User: The target is K1 capsule-specific polysaccharide lyase C-terminal domain-containing protein, possibly just one domain of it.

Target sequence: MRASKERDYDIAPSGTFVCNGTTAVTVANDEVKLESHILITLNTVGGTVGALPAIKTKTAGTGFTVAGTASDTSTYNYVIL

Starting binder sequence: MSKKEAIKEFLKNAEEVQKSGDVDKMISLLENALKNGLIPPIFTNEVKQLKKDPSPALIKQGNQTITWIKSITKDELS

Modelled complex:
């Protein structure tokens, strides 16, 4: 449930992934829920940076997939709210 | 400044920044959001990279981040 960002920031599940251009990358995280908001922000530039990667699928209890823009191999942080 | 006052200030300034496209104001807006706890600290690297290289791509990412902050902070006001 996404009720309030204030309570979730200190204990919110987080991690990183390396973008693979437009090819979807699987990120395993068992805290994912279908109603989760997954926020993505740049950690380290790689390749050609474009728009923030987009969530393609979410699978409750398993993880999510995410795809970026052509040739972007940057590392991104994510947080599940 | 209270959290709700910080949100109201952010929403007002975000509208102006996204309309004008002023990169310096965008950076300040995001830095203030971090300082006021409106976004998680992991957004610090995005702001650092934007300050280092305010390219069209990183400006686009900054706008995407502002849009997200507007969405979550409006929920807190209602």
């Amino acid at each position: 449930m996404r009720a309030s960002k204030e309570r979730d920031y200190d204990i919110a599940p987080s991690g990183t992934f390396v973008c693979n251009g437009t090819t979807a990358v699987t990120v395993a995280n068992d805290e994912v829920k279908l109603e989760s908001h997954i926020l993505i922000t740049l950690n380290t530039v790689g390749g050609t940076v474009g728009a923030l990667p987009a969530i393609k699928t979410k699978t409750a209890g398993t993880g999510f997939t995410v795809a970026g823009t052509a040739s972007d191999t940057s590392t991104y942080n994510y947080v599940i709210l | 400044m209270s959290k709700k006052e910080a949100i109201k200030e952010f929403l007002k300034n975000a509208e102006e920044v996204q309309k004008s496209g002023d990169v310096d104001k965008m950076i300040s807006l995001l830095e203030n959001a971090l300082k006021n706890g409106l976004i998680p600290p992991i957004f610090t690297n995005e702001v650092k990279q934007l300050k280092k290289d305010p390219s069209p791509a990183l400006i686009k990412q900054g706008n995407q981040t502002i849009t997200w902050i507007k969405s979550i902070t409006k929920d807190e006001l209602s």

Expert: All the structures and binding outcomes here are computed, and none is measured.

User: The first round is T73L, at a threonine in binder helix 4 with no steady target contact. What's the likely effect?

Expert: Likely no real change in binding. Leucine makes no lasting contact either, and the starting design remains the baseline.

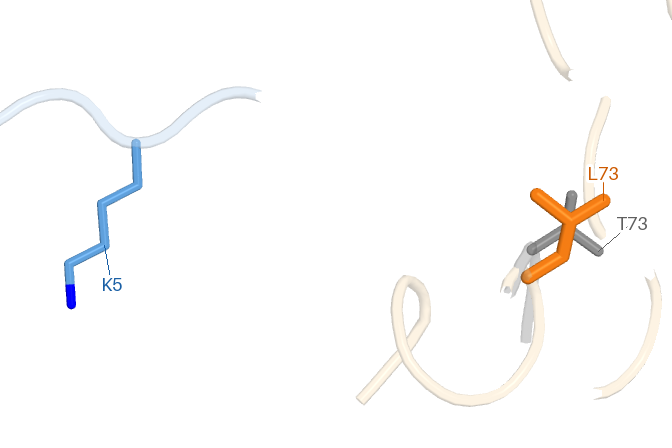
T73L and target K5, with the old side chain in gray, the new one in orange and the target in blue. Here and below, any dashes link polar atoms that lie close in one sampled model; the text counts only contacts that most of the models share.

User: Binder loop residues L38 and P40 meet target Y9, by a backbone hydrogen bond and by packing respectively, while E76 in helix 4 grazes target K5. Would L38K+P40I+E76D tighten or loosen the grip?

Expert: Loosen it, the model predicts, so the baseline stays. K38 only brushes target R7, and I40 and D76 have no steady partners. Binder I42 gains contacts, but F43 loses target L39 and E46 loses its hydrogen bond to target T41. Releasing Y9 may be the cost, though no substitution is isolated.

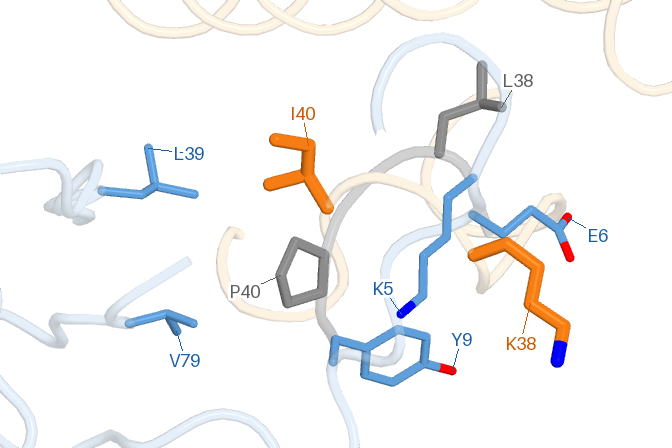
P40I and L38K, with target K5, E6, Y9, L39 and V79.

User: In binder helix 3, N45 rests on target N43 and Q49 on target L42. T65 in helix 4 just reaches target L52. How does N45D+Q49F+T65N change affinity?

Expert: Probably raises it, and this becomes the baseline. D45 hydrogen-bonds to target N77, F49 covers target L42, N43 and V45, and N65 hydrogen-bonds to the backbone of target I40 while touching L52. Binder P40 and I42 also gain nonpolar contacts, although E46 loses its hydrogen bond. The new polar pairings and broader packing could all help, so the credit is shared.

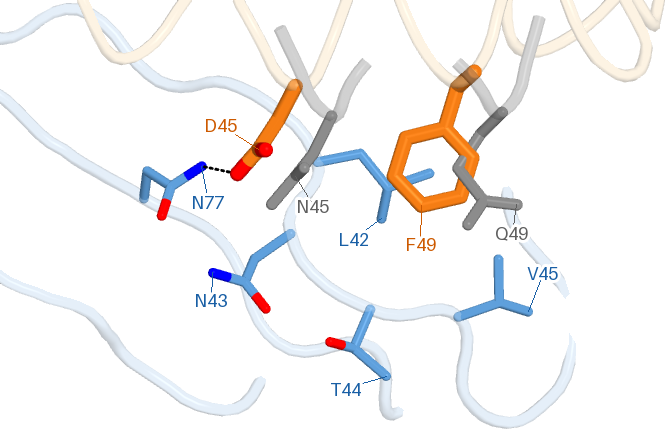
Q49F and N45D, with target L42, N43, T44, V45 and N77.

User: W68 in binder helix 4 now only skims target I38 and L39. Is the W68K variant a stronger binder than the baseline?

Expert: Yes, it is predicted to be far stronger, and it becomes the baseline. K68 packs against target L39. Lysine's flexible carbon chain may lie along the leucine, with its charge in water, where a rigid indole fits poorly. That contact alone hardly explains so large a gain.

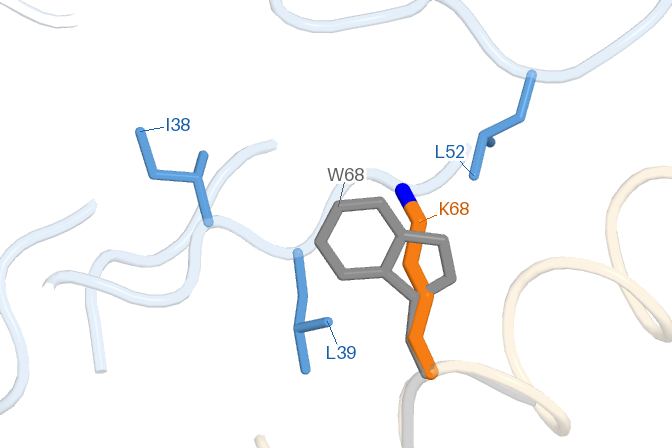
W68K, with target I38, L39 and L52.

User: L58 in binder helix 4 lightly touches target L42 and V49. Suppose L58M were introduced. What would happen to binding?

Expert: Probably little change at all, so L58 stays. Methionine settles against target L42, but trading one nonpolar side chain for another here seems to add little.

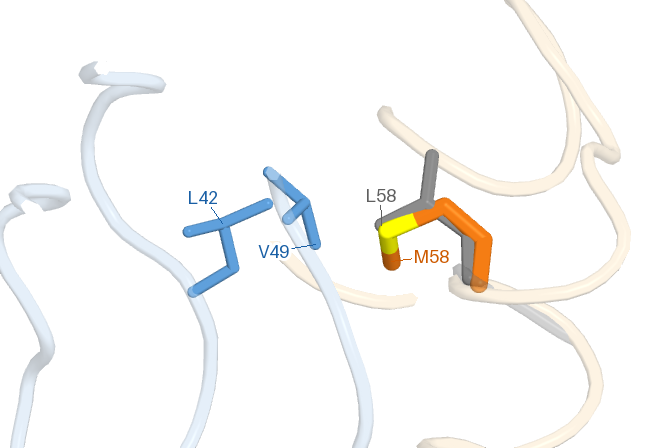
L58M, with target L42 and V49.

User: In binder helix 4, Q61 hydrogen-bonds to target Y76 and the G50 backbone, and lies against A51 and L52. N65 bonds to the target's I40 backbone, and I72 sits on target H37 and L39. Should I worry about Q61V+N65V+I72T, or not?

Expert: Yes, binding is predicted to worsen sharply, and the baseline holds. The model cannot place this variant reliably, so its contacts are unknown. Valine side chains cannot replace the amides' hydrogen bonds, a plausible cause, though I72T may contribute too.

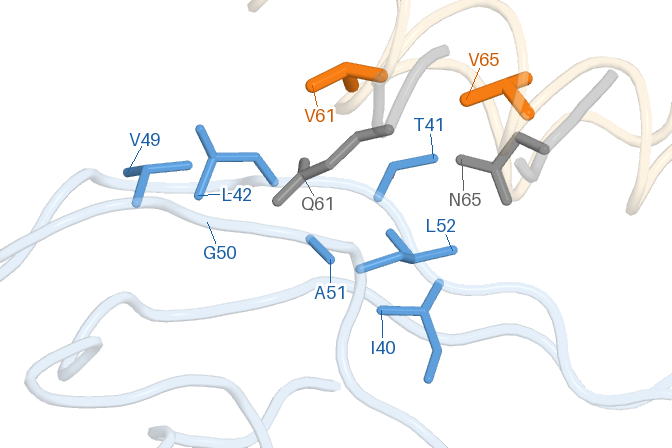
Q61V and N65V laid onto the earlier design's pose, with target I40, T41, L42, V49, G50, A51 and L52.

User: E76, near the binder's C-terminus, loosely borders target K5, E6, R7 and Y9. What's the likely effect of E76W?

Expert: Likely no real change in binding, and E76 is kept. Tryptophan leans on target Y9, but an aromatic contact at this edge apparently offers no net benefit.

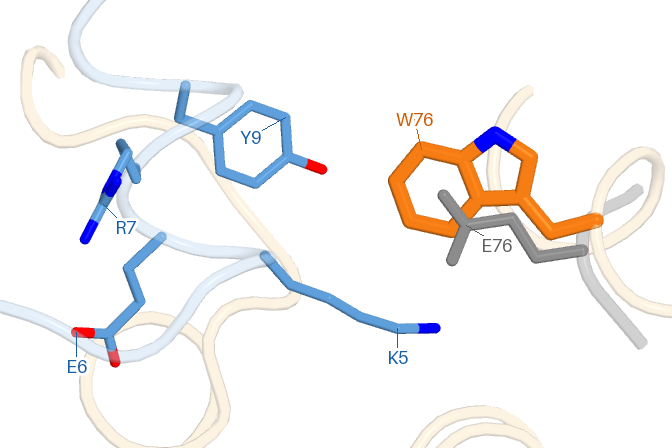
E76W, with target K5, E6, R7 and Y9.

User: I42 in binder helix 3 nestles among target L39, I40, T41, N77, Y78 and V79, with a backbone hydrogen bond to T41. Would I42K tighten or loosen the grip?

Expert: Loosen it greatly, by prediction, so I42 stays. No dependable bound arrangement emerges. Isoleucine fills a largely nonpolar site on the target's strands, where burying a lysine's charge would probably be costly.

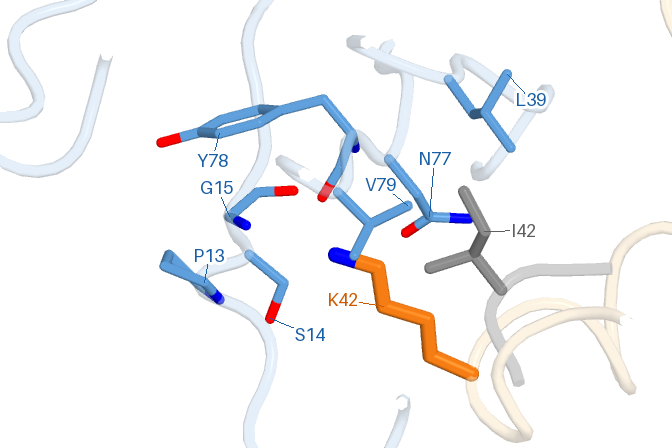
I42K laid onto the earlier design's pose, with target P13, S14, G15, L39, N77, Y78 and V79.

User: In binder helix 3, F43 contacts target L39 and T41, and E46 contacts T41. D75 in helix 4 has a backbone hydrogen bond with target K5. How does F43L+E46Y+D75Y change affinity?

Expert: Probably lowers it a great deal, and the baseline stands. L43 keeps the same partners, but neither tyrosine finds a steady one. The binder shifts, separating its D45 from target N77 and its I72 from target L39. The altered shapes may unseat it, though I can't single out one substitution.

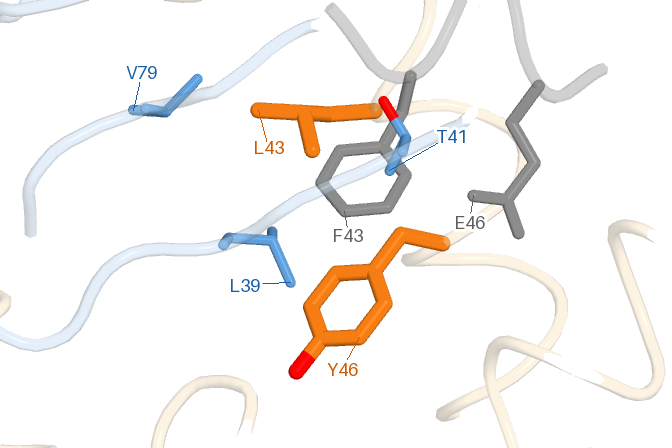
F43L and E46Y, with target L39, T41 and V79.

User: P40, in the binder loop before helix 3, lies against target Y9, L39, V79 and L81. Is the P40F variant stronger than the baseline?

Expert: No, it is predicted to be far weaker, so proline stays. F40 touches target Y9, A12, V79 and L81 but leaves L39, while binder I72 picks up L81. With so much packing retained, contacts explain little. Proline's compact ring and restricted backbone may be what set the loop's fit.

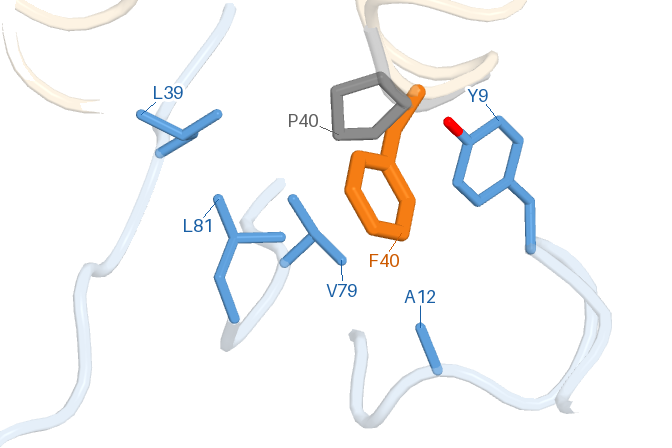
P40F, with target Y9, A12, L39, V79 and L81.

User: Binder T73 still has no steady target partner. Suppose T73L were introduced into the present baseline. What would happen to binding?

Expert: It would likely improve, and this becomes the baseline. L73 has no steady partner either, so contacts don't explain the gain. Leucine favors helices more than threonine does and might steady helix 4. Since it makes no real difference in the starting design, any such benefit seems to depend on the other substitutions.

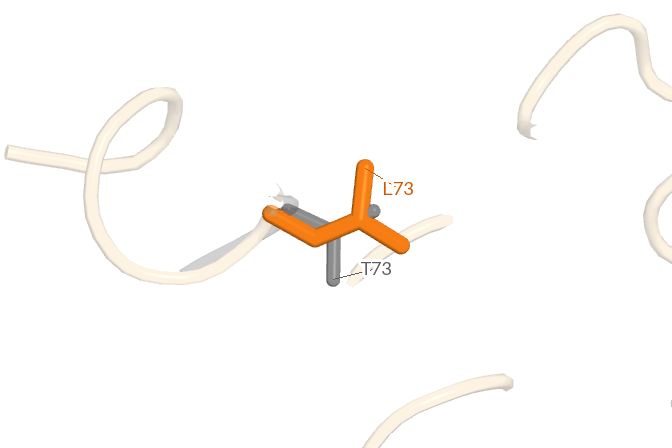
T73L, with no target residue close enough to be drawn.

User: Binder I72 rests on target H37 and L39. Is I72A anything to worry about?

Expert: No, it is predicted to leave binding about the same, and the baseline keeps I72. A72 retains only target H37, while binder K68 gains target L52 and binder D75 hydrogen-bonds to H37. These may compensate. This tolerance points tentatively to the valines as the trouble in Q61V+N65V+I72T.

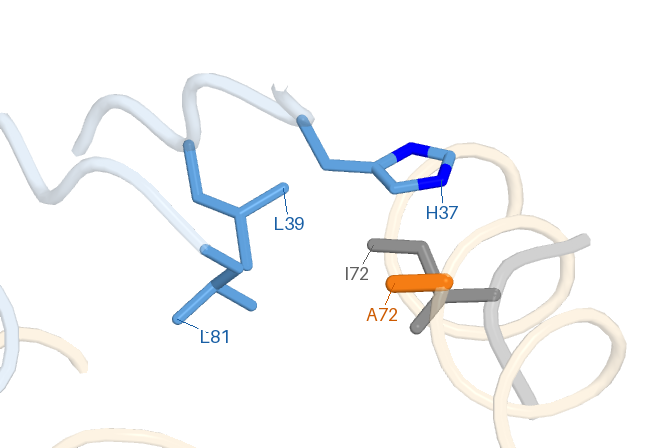
I72A, with target H37, L39 and L81.

User: Binder F49 spans target L42, N43 and V45. What's the likely effect of F49H?

Expert: Likely no real change in binding, so F49 stays. Histidine keeps target L42 and hydrogen-bonds to the N43 backbone, but gives up V45. Binder I42 also loses target I40, and binder N65 loses target L52. The new bond may offset the reduced packing.

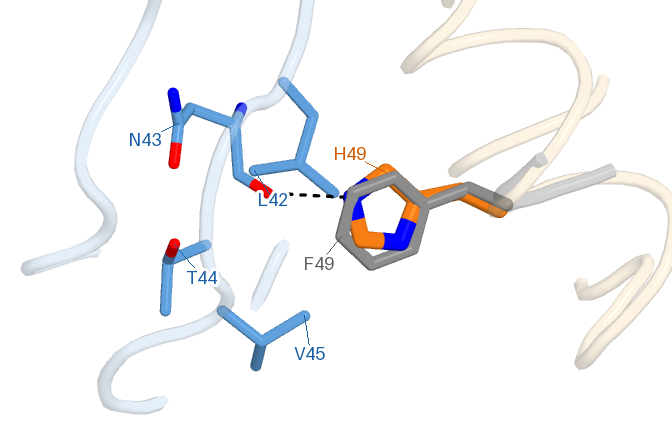
F49H, with target L42, N43, T44 and V45.

User: At that same site on target L42, N43 and V45, would F49Y tighten or loosen the grip?

Expert: Neither, likely, and the baseline is unchanged. Tyrosine keeps those partners and adds a hydrogen bond to the N43 backbone, while binder I42 loses target I40. A ring against L42 seems sufficient, perhaps because an extra bond merely replaces one to water.

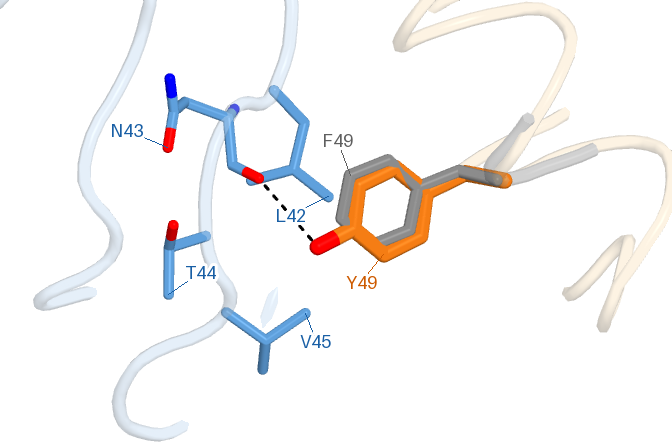
F49Y, with target L42, N43, T44 and V45.

User: Binder loop residue I39 grazes target Y9, I42 fills its site between target L39 and V79, and E76 now forms a salt bridge with target R7. How does I39L+I42F+E76D change affinity?

Expert: Probably lowers it substantially, so none is kept. Binder L39 brushes target Y9 and D10, and D76 keeps the salt bridge while adding a hydrogen bond to Y9. F42 holds target N77, Y78, V79 and T41, but loses L39, I40 and the backbone bond to T41. Binder P40, E46 and N65 also shed packing. I suspect the bulky ring keeps helix 3 from seating closely, though I42F is not isolated.

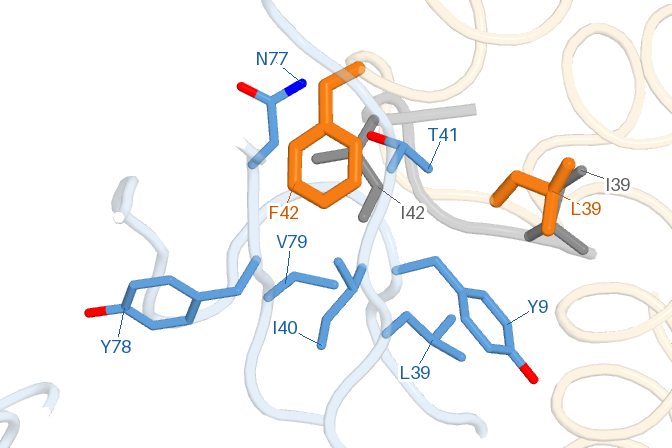
I42F and I39L, with target Y9, L39, I40, T41, N77, Y78 and V79.

User: Binder P40 still touches target Y9, L39, V79 and L81. Is P40I alone stronger than the baseline?

Expert: No, far weaker in the model, and proline remains. Isoleucine loses target Y9 but keeps the rest. Nearby, binder I42 loses target I40 and Y78, and binder E46 loses T41. With P40F, this suggests that nonpolar bulk cannot replace proline's shape, which may position the start of helix 3.

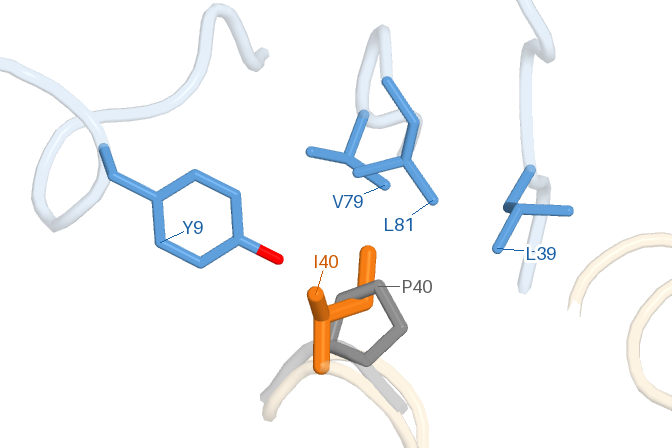
P40I, with target Y9, L39, V79 and L81.

User: Binder L58 remains in faint contact with target L42 and V49. Suppose L58V were introduced. What would happen to binding?

Expert: Probably little change at all, so L58 stays. Valine just reaches target L42. As with methionine, the outcome suggests that this position contributes little to the interface.

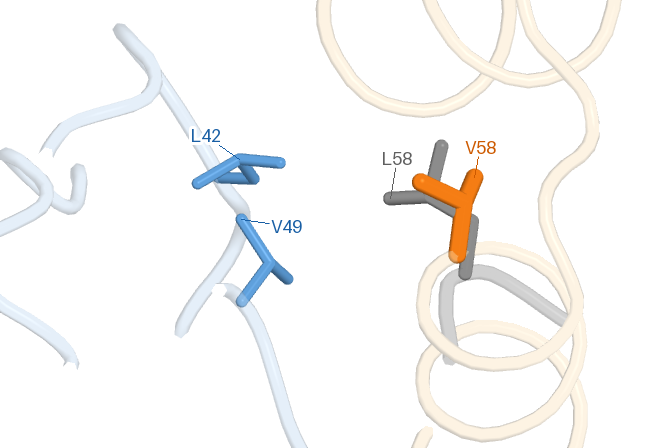
L58V, with target L42 and V49.

User: Which design is best overall, and what does this target want from a binder?

Expert: The best carries N45D+Q49F+T65N+W68K+T73L. It is predicted to bind far better than the start, with a confidently modelled interface.

Final sequence: MSKKEAIKEFLKNAEEVQKSGDVDKMISLLENALKNGLIPPIFTDEVKFLKKDPSPALIKQGNQNITKIKSILKDELS

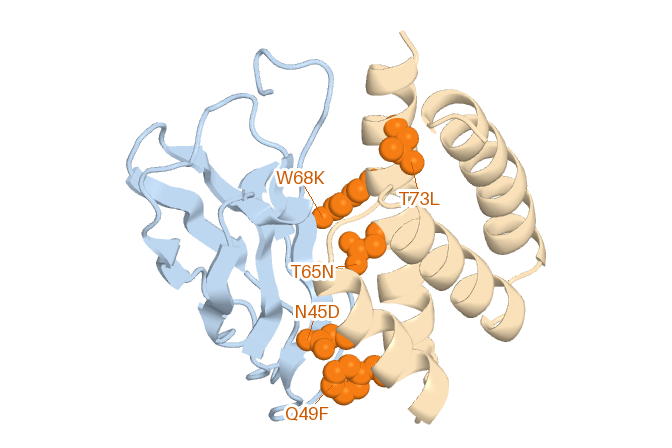
The final complex, with the target in pale blue, the binder in pale orange and side chains that differ from the start as orange spheres.

The predictions favor a close, nonpolar fit on the target's strands around L39, T41, V79 and L81. Binder P40 and I42 carry it, with F43 alongside, and the neighboring loop holds target Y9. Keep proline at 40 and isoleucine at 42, avoiding larger side chains at 40, a charge at 42 and probably an aromatic ring there too.

Around that core, they favor polar side chains with specific partners: binder Q61 with target G50 and Y76, binder N65 with the target's I40 backbone, and binder D45 with target N77. This evidence comes from combined substitutions, as does the caution against valines at 61 and 65 or tyrosines at 46 and 75.

Elsewhere in the binder, the models strongly prefer lysine to tryptophan at 68, beside target L39, and prefer leucine at 73 once the other substitutions are present. Position 49 accepts phenylalanine, tyrosine or histidine over target L42. Positions 58, 72 and 76 tolerate the single substitutions tried, and an added contact at these edges is not enough by itself to improve predicted binding.